User: The target is a DUF971 domain-containing protein from a Dadabacteria bacterium, and the binder is a 78-residue minibinder. How does the starting design sit on it?

Target sequence: MSVDIIKFELLNKNVLSILWSDSHLSYILTKDLRNSCPCATCRTAKKGFKKSLPILPSESYNIINSERVGKYALQFKWEDGHRTGIFSYVLLKKLCTCIECQN

Starting design: SMSPKEKLRELVRELRELRKEVKREDPKDAKEILLLIDNLIEEIEMVLRELEEEEIDDKAVELYQEELDEIYQEFKNQ

The predicted pose of the binder on its target:
């Protein structure tokens, strides 16, 4: 069964909440969100192909804006200017801290 | 005008052409650039395969275009 996002918001600078259409409420750490960014650049950096690891300042973990992408994902704009990752509903559920979403 | 899915297919074609150019020029960082290209192609092709037309919008296209532009700039800076 397909589920949609009814509402999403930052509870504070460290926690994103998502209310799903099946009434589940997800809490996601913004640090985990940024570290799981699926864009090509972030995925390549995670694989260790960069000559040096980037230093991630605190601004890289602060979300300044978020929007829907189609009917399947969210996009976040980070304070360090990064914005290209498309976080599918599947990925968002994997990042949810509750045990039900981990199944 | 082109639908979001048609636009995504065009982006994949552009990425495949860029991939050929990177291979021909064989720049110092070719392996990293090819991986960026292949990662982006993989993501777009998953969207094309798994989502219906009405689930995809121009926002997705804009974001993938931005990634392609970043890869192109990385290649030209070699």
């Amino acid at each position: 069964m397909s589920v949609d996002i009814i509402k999403f918001e930052l509870l504070n600078k460290n926690v994103l909440s998502i209310l799903w259409s099946d009434s589940h409420l997800s809490y996601i750490l913004t640090k985990d969100l940024r570290n799981s960014c699926p864009c090509a650049t972030c995925r390549t950096a995670k694989k260790g192909f960069k000559k040096s690891l980037p230093i991630l300042p605190s601004e890289s973990y602060n979300i300044i804006n978020s929007e829907r992408v189609g009917k399947y994902a969210l996009q976040f704009k980070w304070e360090d200017g990064h914005r290209t990752g498309i976080f599918s509903y599947v990925l968002l559920k994997k990042l949810c801290t509750c045990i039900e979403c981990q199944n | 005008s082109m639908s979001p899915k048609e636009k995504l297919r065009e982006l994949v074609r552009e990425l495949r052409e860029l991939r050929k150019e990177v291979k021909r020029e064989d720049p110092k960082d070719a392996k990293e650039i090819l991986l960026l290209i292949d990662n982006l192609i993989e993501e777009i092709e998953m969207v094309l395969r798994e989502l219906e037309e009405e689930e995809i919008d121009d926002k997705a296209v804009e974001l993938y275009q931005e990634e392609l532009d970043e890869i192109y700039q990385e290649f030209k800076n070699q």

Model: The binder's second helix lies against target Ala40, Thr41, Arg43 and Thr44. The loop that follows runs along target Gly70, Lys71 and Tyr72, and the third helix reaches target Glu67, Arg83, Thr84 and Ile86. All structures and outcomes here are a model's predictions, plausible but not verified by measurement.

User: That design is our first baseline. Binder Lys31, in the second helix, has no steady target contact. What is the predicted consequence of K31I for target engagement?

Model: Probably weaker engagement. Ile31 touches target Phe49, but binder Val47 loses contact with target Tyr72. These contacts do not clearly explain the decline.

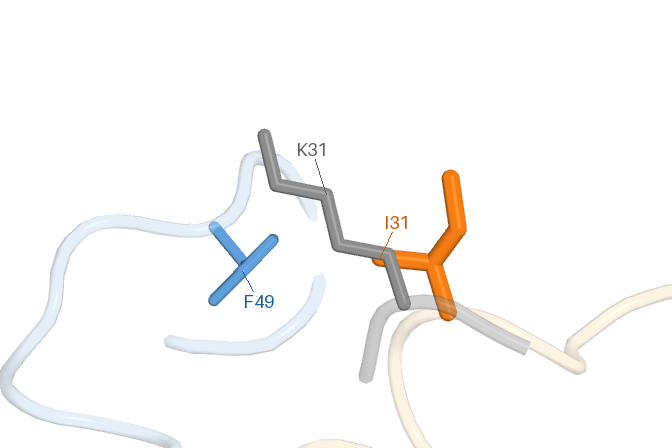
K31I beside target Phe49, with the old side chain gray, the new one orange and target residues blue. These views use one predicted model apiece and draw its polar contacts as dashes; only those that persist from model to model count as bonds in the text.

User: Binder Glu66, in the third helix, rests against target Arg83 and Thr84 and forms a salt bridge with the arginine. With E66W, should we expect improvement?

Model: No, expect a decline. Trp66 touches both residues but cannot form the salt bridge, which suggests that charge matters more here than bulk.

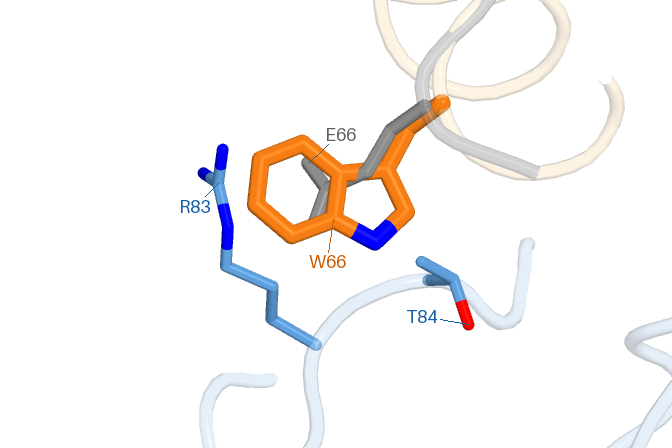
E66W with target Arg83 and Thr84.

User: Binder Lys59, in the same helix, forms a salt bridge with target Glu67. True or false: K59E would outperform the baseline in predicted binding.

Model: False, it is predicted to underperform badly, with no reliable placement on the target. An attractive charge pair probably becomes a repulsive one.

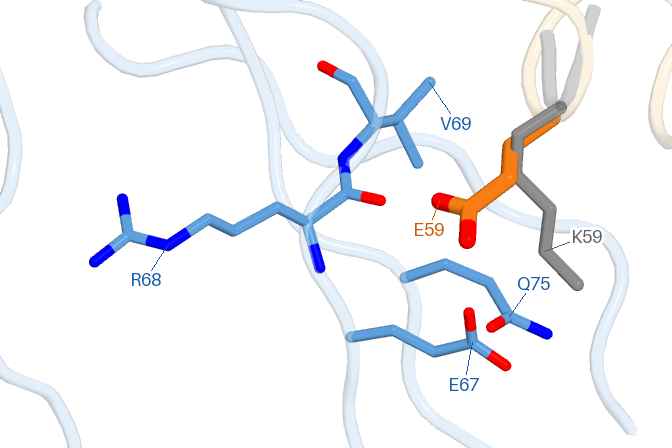
K59E laid onto the earlier design's pose, with target Glu67, Arg68, Val69 and Gln75.

User: The next trial combines K59M and E66D, replacing the binder's partners for target Glu67 and Arg83. Does that leave predicted binding unchanged?

Model: No, predicted binding goes down. Met59 lies against target Glu67 and Val69 without a salt bridge. Asp66 keeps the bridge to target Arg83 but leaves Thr84, and binder Glu32 picks up target Phe49. The lost charge pair is a plausible cause, though the substitutions cannot be separated.

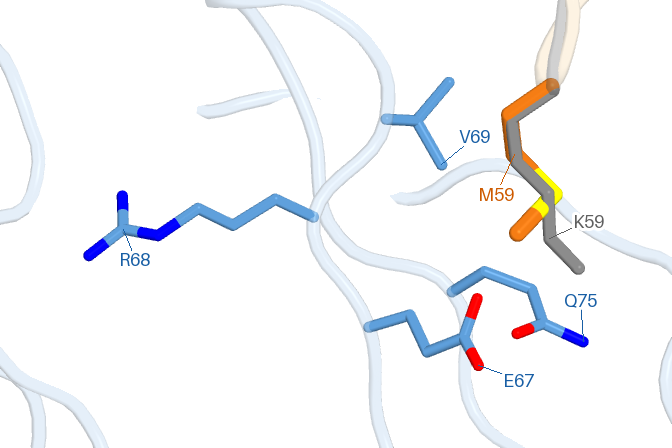
K59M with target Glu67, Arg68, Val69 and Gln75.

User: Binder Leu35, in the second helix, leans on target Thr44. Would the L35N variant be expected to lose grip?

Model: No, its predicted grip tightens, and it becomes the baseline. Asn35 stays against Thr44 and adds a hydrogen bond, so an amide seems to suit the threonine better than a purely nonpolar side chain. The gain comes even though binder Val47 loses target Tyr72.

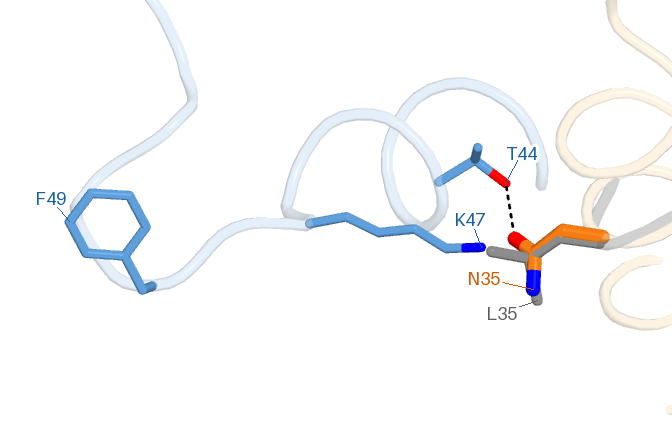
L35N with target Thr44, Lys47 and Phe49.

User: Alongside that Asn35, binder Leu36 covers target Ala40, Thr41 and Thr44. Is a variant with N35M and L36A predicted to be a stronger binder?

Model: No, a weaker one is expected. Met35 touches target Thr44 and Lys47 but lacks the asparagine's hydrogen bond. Ala36 makes a backbone hydrogen bond to Thr44 but gives up the leucine's packing. Either loss could be responsible.

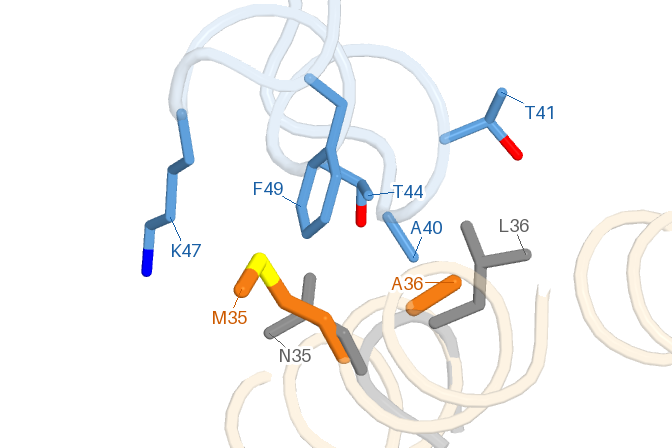
N35M and L36A with target Ala40, Thr41, Thr44, Lys47 and Phe49.

User: Back to binder Glu66, which pairs with target Arg83 and touches Thr84. What does the model predict for E66K?

Model: Probably weaker engagement. Lys66 keeps touching both, but places a positive charge near the arginine. As with tryptophan, contact seems a poor substitute for the salt bridge.

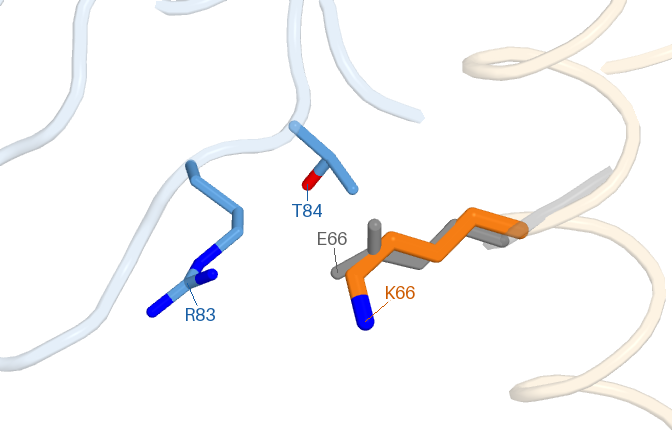
E66K with target Arg83 and Thr84.

User: In the binder's loop, Glu55 makes a backbone-to-backbone hydrogen bond with target Lys71. Should we expect E55D to improve the binder?

Model: No, expect no meaningful change, so Glu55 stays. Asp55 makes the same bond, which presumably depends little on side-chain length.

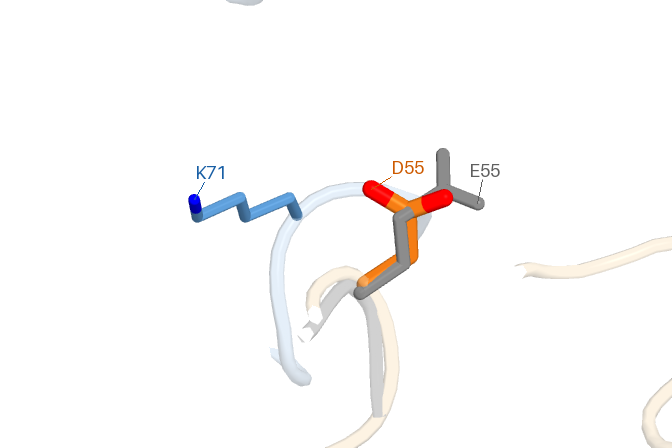
E55D with target Lys71.

User: Binder Asp57, also in the loop, sits against target Gly70 and hydrogen-bonds to its backbone. Binder Ala60, in the third helix, only grazes target Val69, Tyr72 and Ile86. True or false: D57K with A60V would beat the baseline in predicted binding.

Model: False, it is predicted to fall far behind, and the model cannot place it with confidence. Lysine may not reproduce the aspartate's hydrogen bond, and branched valine may crowd a tight spot. This trial cannot assign the blame.

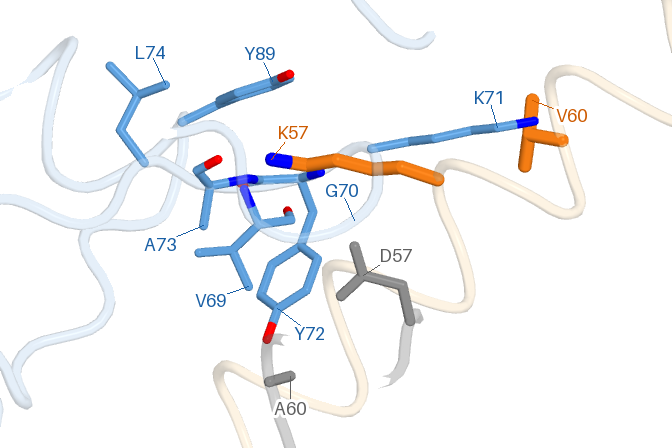
D57K and A60V laid onto the earlier design's pose, with target Val69, Gly70, Lys71, Tyr72, Ala73, Leu74 and Tyr89.

User: Binder Ile56, in that loop, makes no consistent contact with the target. Does I56L leave predicted binding unchanged?

Model: No, predicted binding goes up, and this becomes the baseline. Leu56 settles against target Tyr72. Leucine is the same size as isoleucine but branches farther from the backbone, which probably lets it meet the ring.

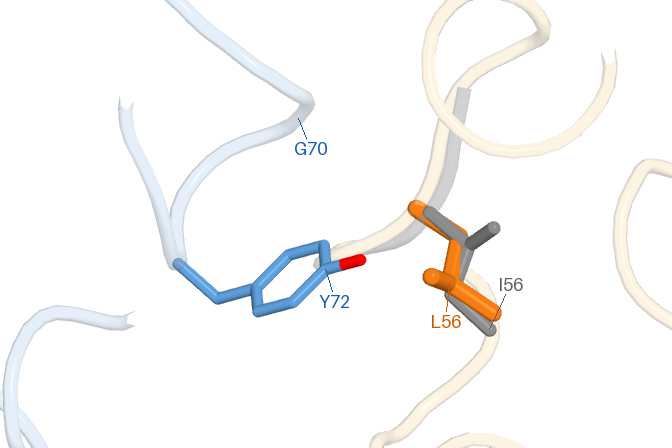
I56L with target Gly70 and Tyr72.

User: With binder Leu56 now against target Tyr72, would L56Y be expected to lose grip?

Model: Yes, its predicted grip loosens greatly. Tyr56 finds no steady contact, and the backbone bond from binder Glu55 to target Lys71 disappears. Binder Lys59 leaves target Val69 and ends up near the like-charged target Arg83. Binder Asp57 gains target Val69 and binder Glu62 pairs with Arg83, evidently without compensating. The larger ring probably fits poorly and shifts this part of the binder.

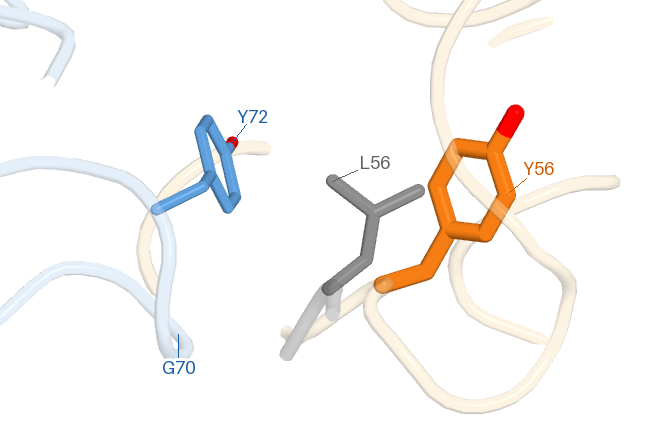
L56Y with target Gly70 and Tyr72.

User: In the baseline, binder Lys59 pairs with target Glu67 and also touches Val69. Is K59L predicted to be a stronger binder?

Model: No, it is expected to be far weaker, with no dependable bound position. Every replacement tried here removes the positive charge, so the salt bridge probably matters. The earlier methionine variant did keep a defined position, perhaps because its flexible chain better resembles lysine's.

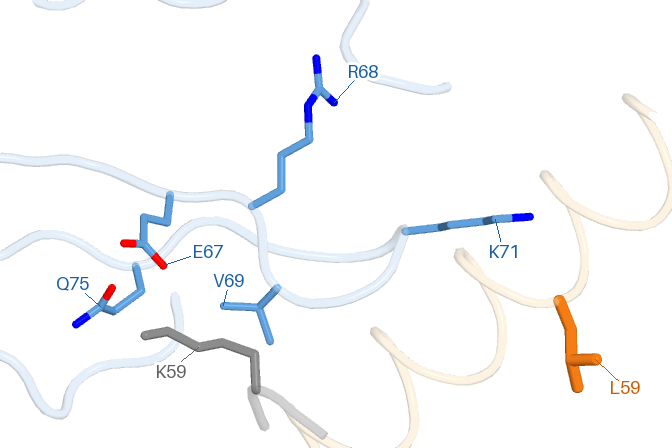
K59L laid onto the earlier design's pose, with target Glu67, Arg68, Val69, Lys71 and Gln75.

User: Binder Leu63, in the third helix, nestles against target Gln75 and Ile86, and binder Glu55 still bonds to the backbone of target Lys71. What is predicted for E55D together with L63W?

Model: Probably much weaker engagement, and no convincing complex emerges. E55D alone made little difference on an earlier baseline, so suspicion falls on tryptophan, which may be too large for the leucine's space.

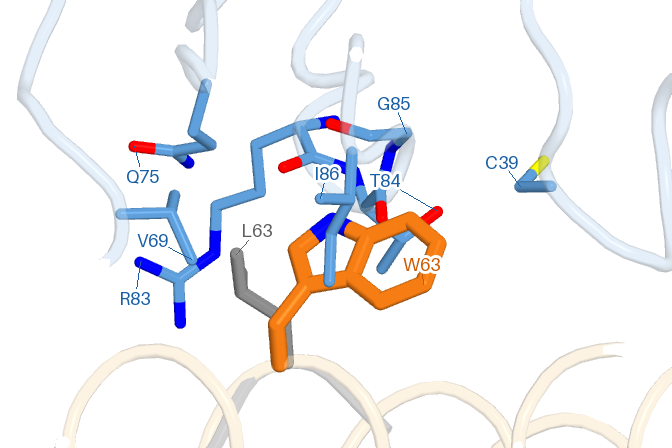
L63W laid onto the earlier design's pose, with target Cys39, Val69, Gln75, Arg83, Thr84, Gly85 and Ile86.

User: Binder Leu40, in the second helix, just brushes target Ala40. If we introduced L40F, should we expect improvement?

Model: No, expect a large decline. Phe40 only skims target Ala40 and Arg43. Binder Glu67 gains packing against target Ala40, but binder Asn39 loses it, and binder Asn35 loses both its hydrogen bond to target Thr44 and a contact with Phe49. The ring seems to disturb how the helix sits.

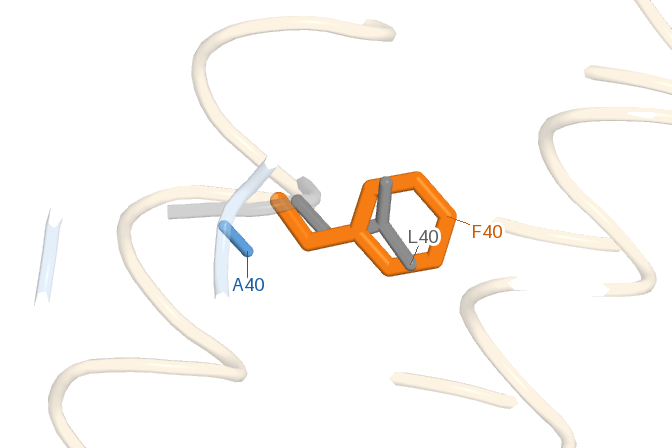
L40F with target Ala40.

User: Binder Glu32, in the second helix, touches target Phe49, while binder Glu74, in the third, has no regular target partner. True or false: E32V with E74F would outperform the baseline in predicted binding.

Model: True, it is predicted to outperform it, and both substitutions carry forward. Val32 touches target Phe49 and Ser52, Phe74 meets target Pro54, and binder Leu36 gains target Leu53. This largely hydrophobic stretch plausibly prefers nonpolar partners to glutamates, though neither substitution can be credited alone.

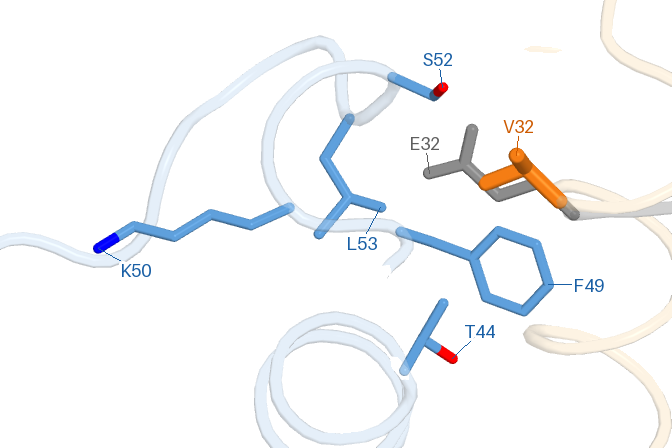
E32V with target Thr44, Phe49, Lys50, Ser52 and Leu53.

User: Binder Asn39, in the second helix, lies against target Ala40 and Arg43, with a backbone hydrogen bond to Arg43 and further hydrogen bonds to Thr44 and Lys47. Does N39D leave predicted binding unchanged?

Model: Yes, essentially unchanged in the prediction, so Asn39 stays. Asp39 keeps those contacts, with the bond to target Lys47 becoming a salt bridge, and binder Asn35 also bonds to that lysine. The cost of stripping water from a charged group may offset the gain.

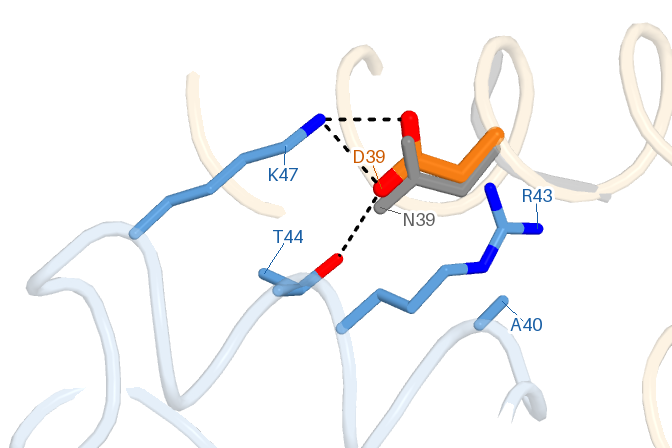
N39D with target Ala40, Arg43, Thr44 and Lys47.

User: Which design is best overall?

Model: The one carrying E32V, L35N, I56L and E74F. It is predicted to bind far better than the starting design, with a confidently modelled interface.

Final design: SMSPKEKLRELVRELRELRKEVKREDPKDAKVILNLIDNLIEEIEMVLRELEEEELDDKAVELYQEELDEIYQFFKNQ

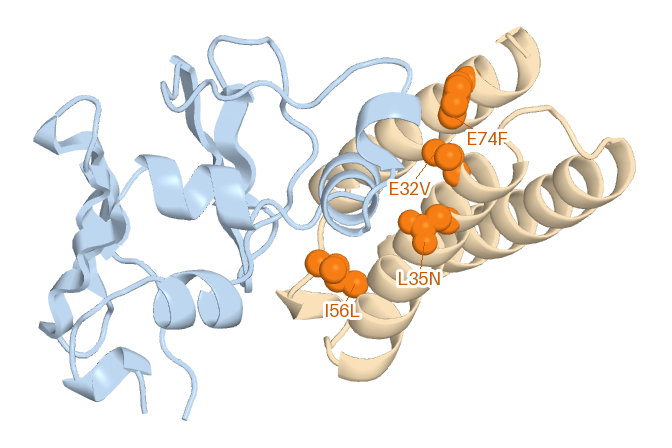
The whole final complex, with the target pale blue, the binder pale orange and side chains that differ from the start as orange spheres.

User: What does this target want from a binder?

Model: The predictions favor complementary charges in the third helix: lysine at binder position 59 for target Glu67, and an acid at 66 for target Arg83. In the second helix they favor asparagine at 35 and asparagine or aspartate at 39, hydrogen-bonding to target Thr44. Binder Glu42 and Glu43 pair with target Arg43, although neither is varied here.

For packing, they favor leucine at binder position 56 against target Tyr72, and keeping Leu36 and Leu63. Binder Val32 and Phe74, tested only together, suit the target stretch from Phe49 to Pro54. The binder's loop holds the backbones of target Gly70 and Lys71 through Asp57 and either acid at 55.

The predictions argue against removing or reversing the charges at binder positions 59 and 66, and against large aromatic side chains at 40, 56 and probably 63. Isoleucine at 31 and the pairing of Lys57 with Val60 are also disfavored. An added contact seems to help only when the side chain fits and the surrounding bonds survive.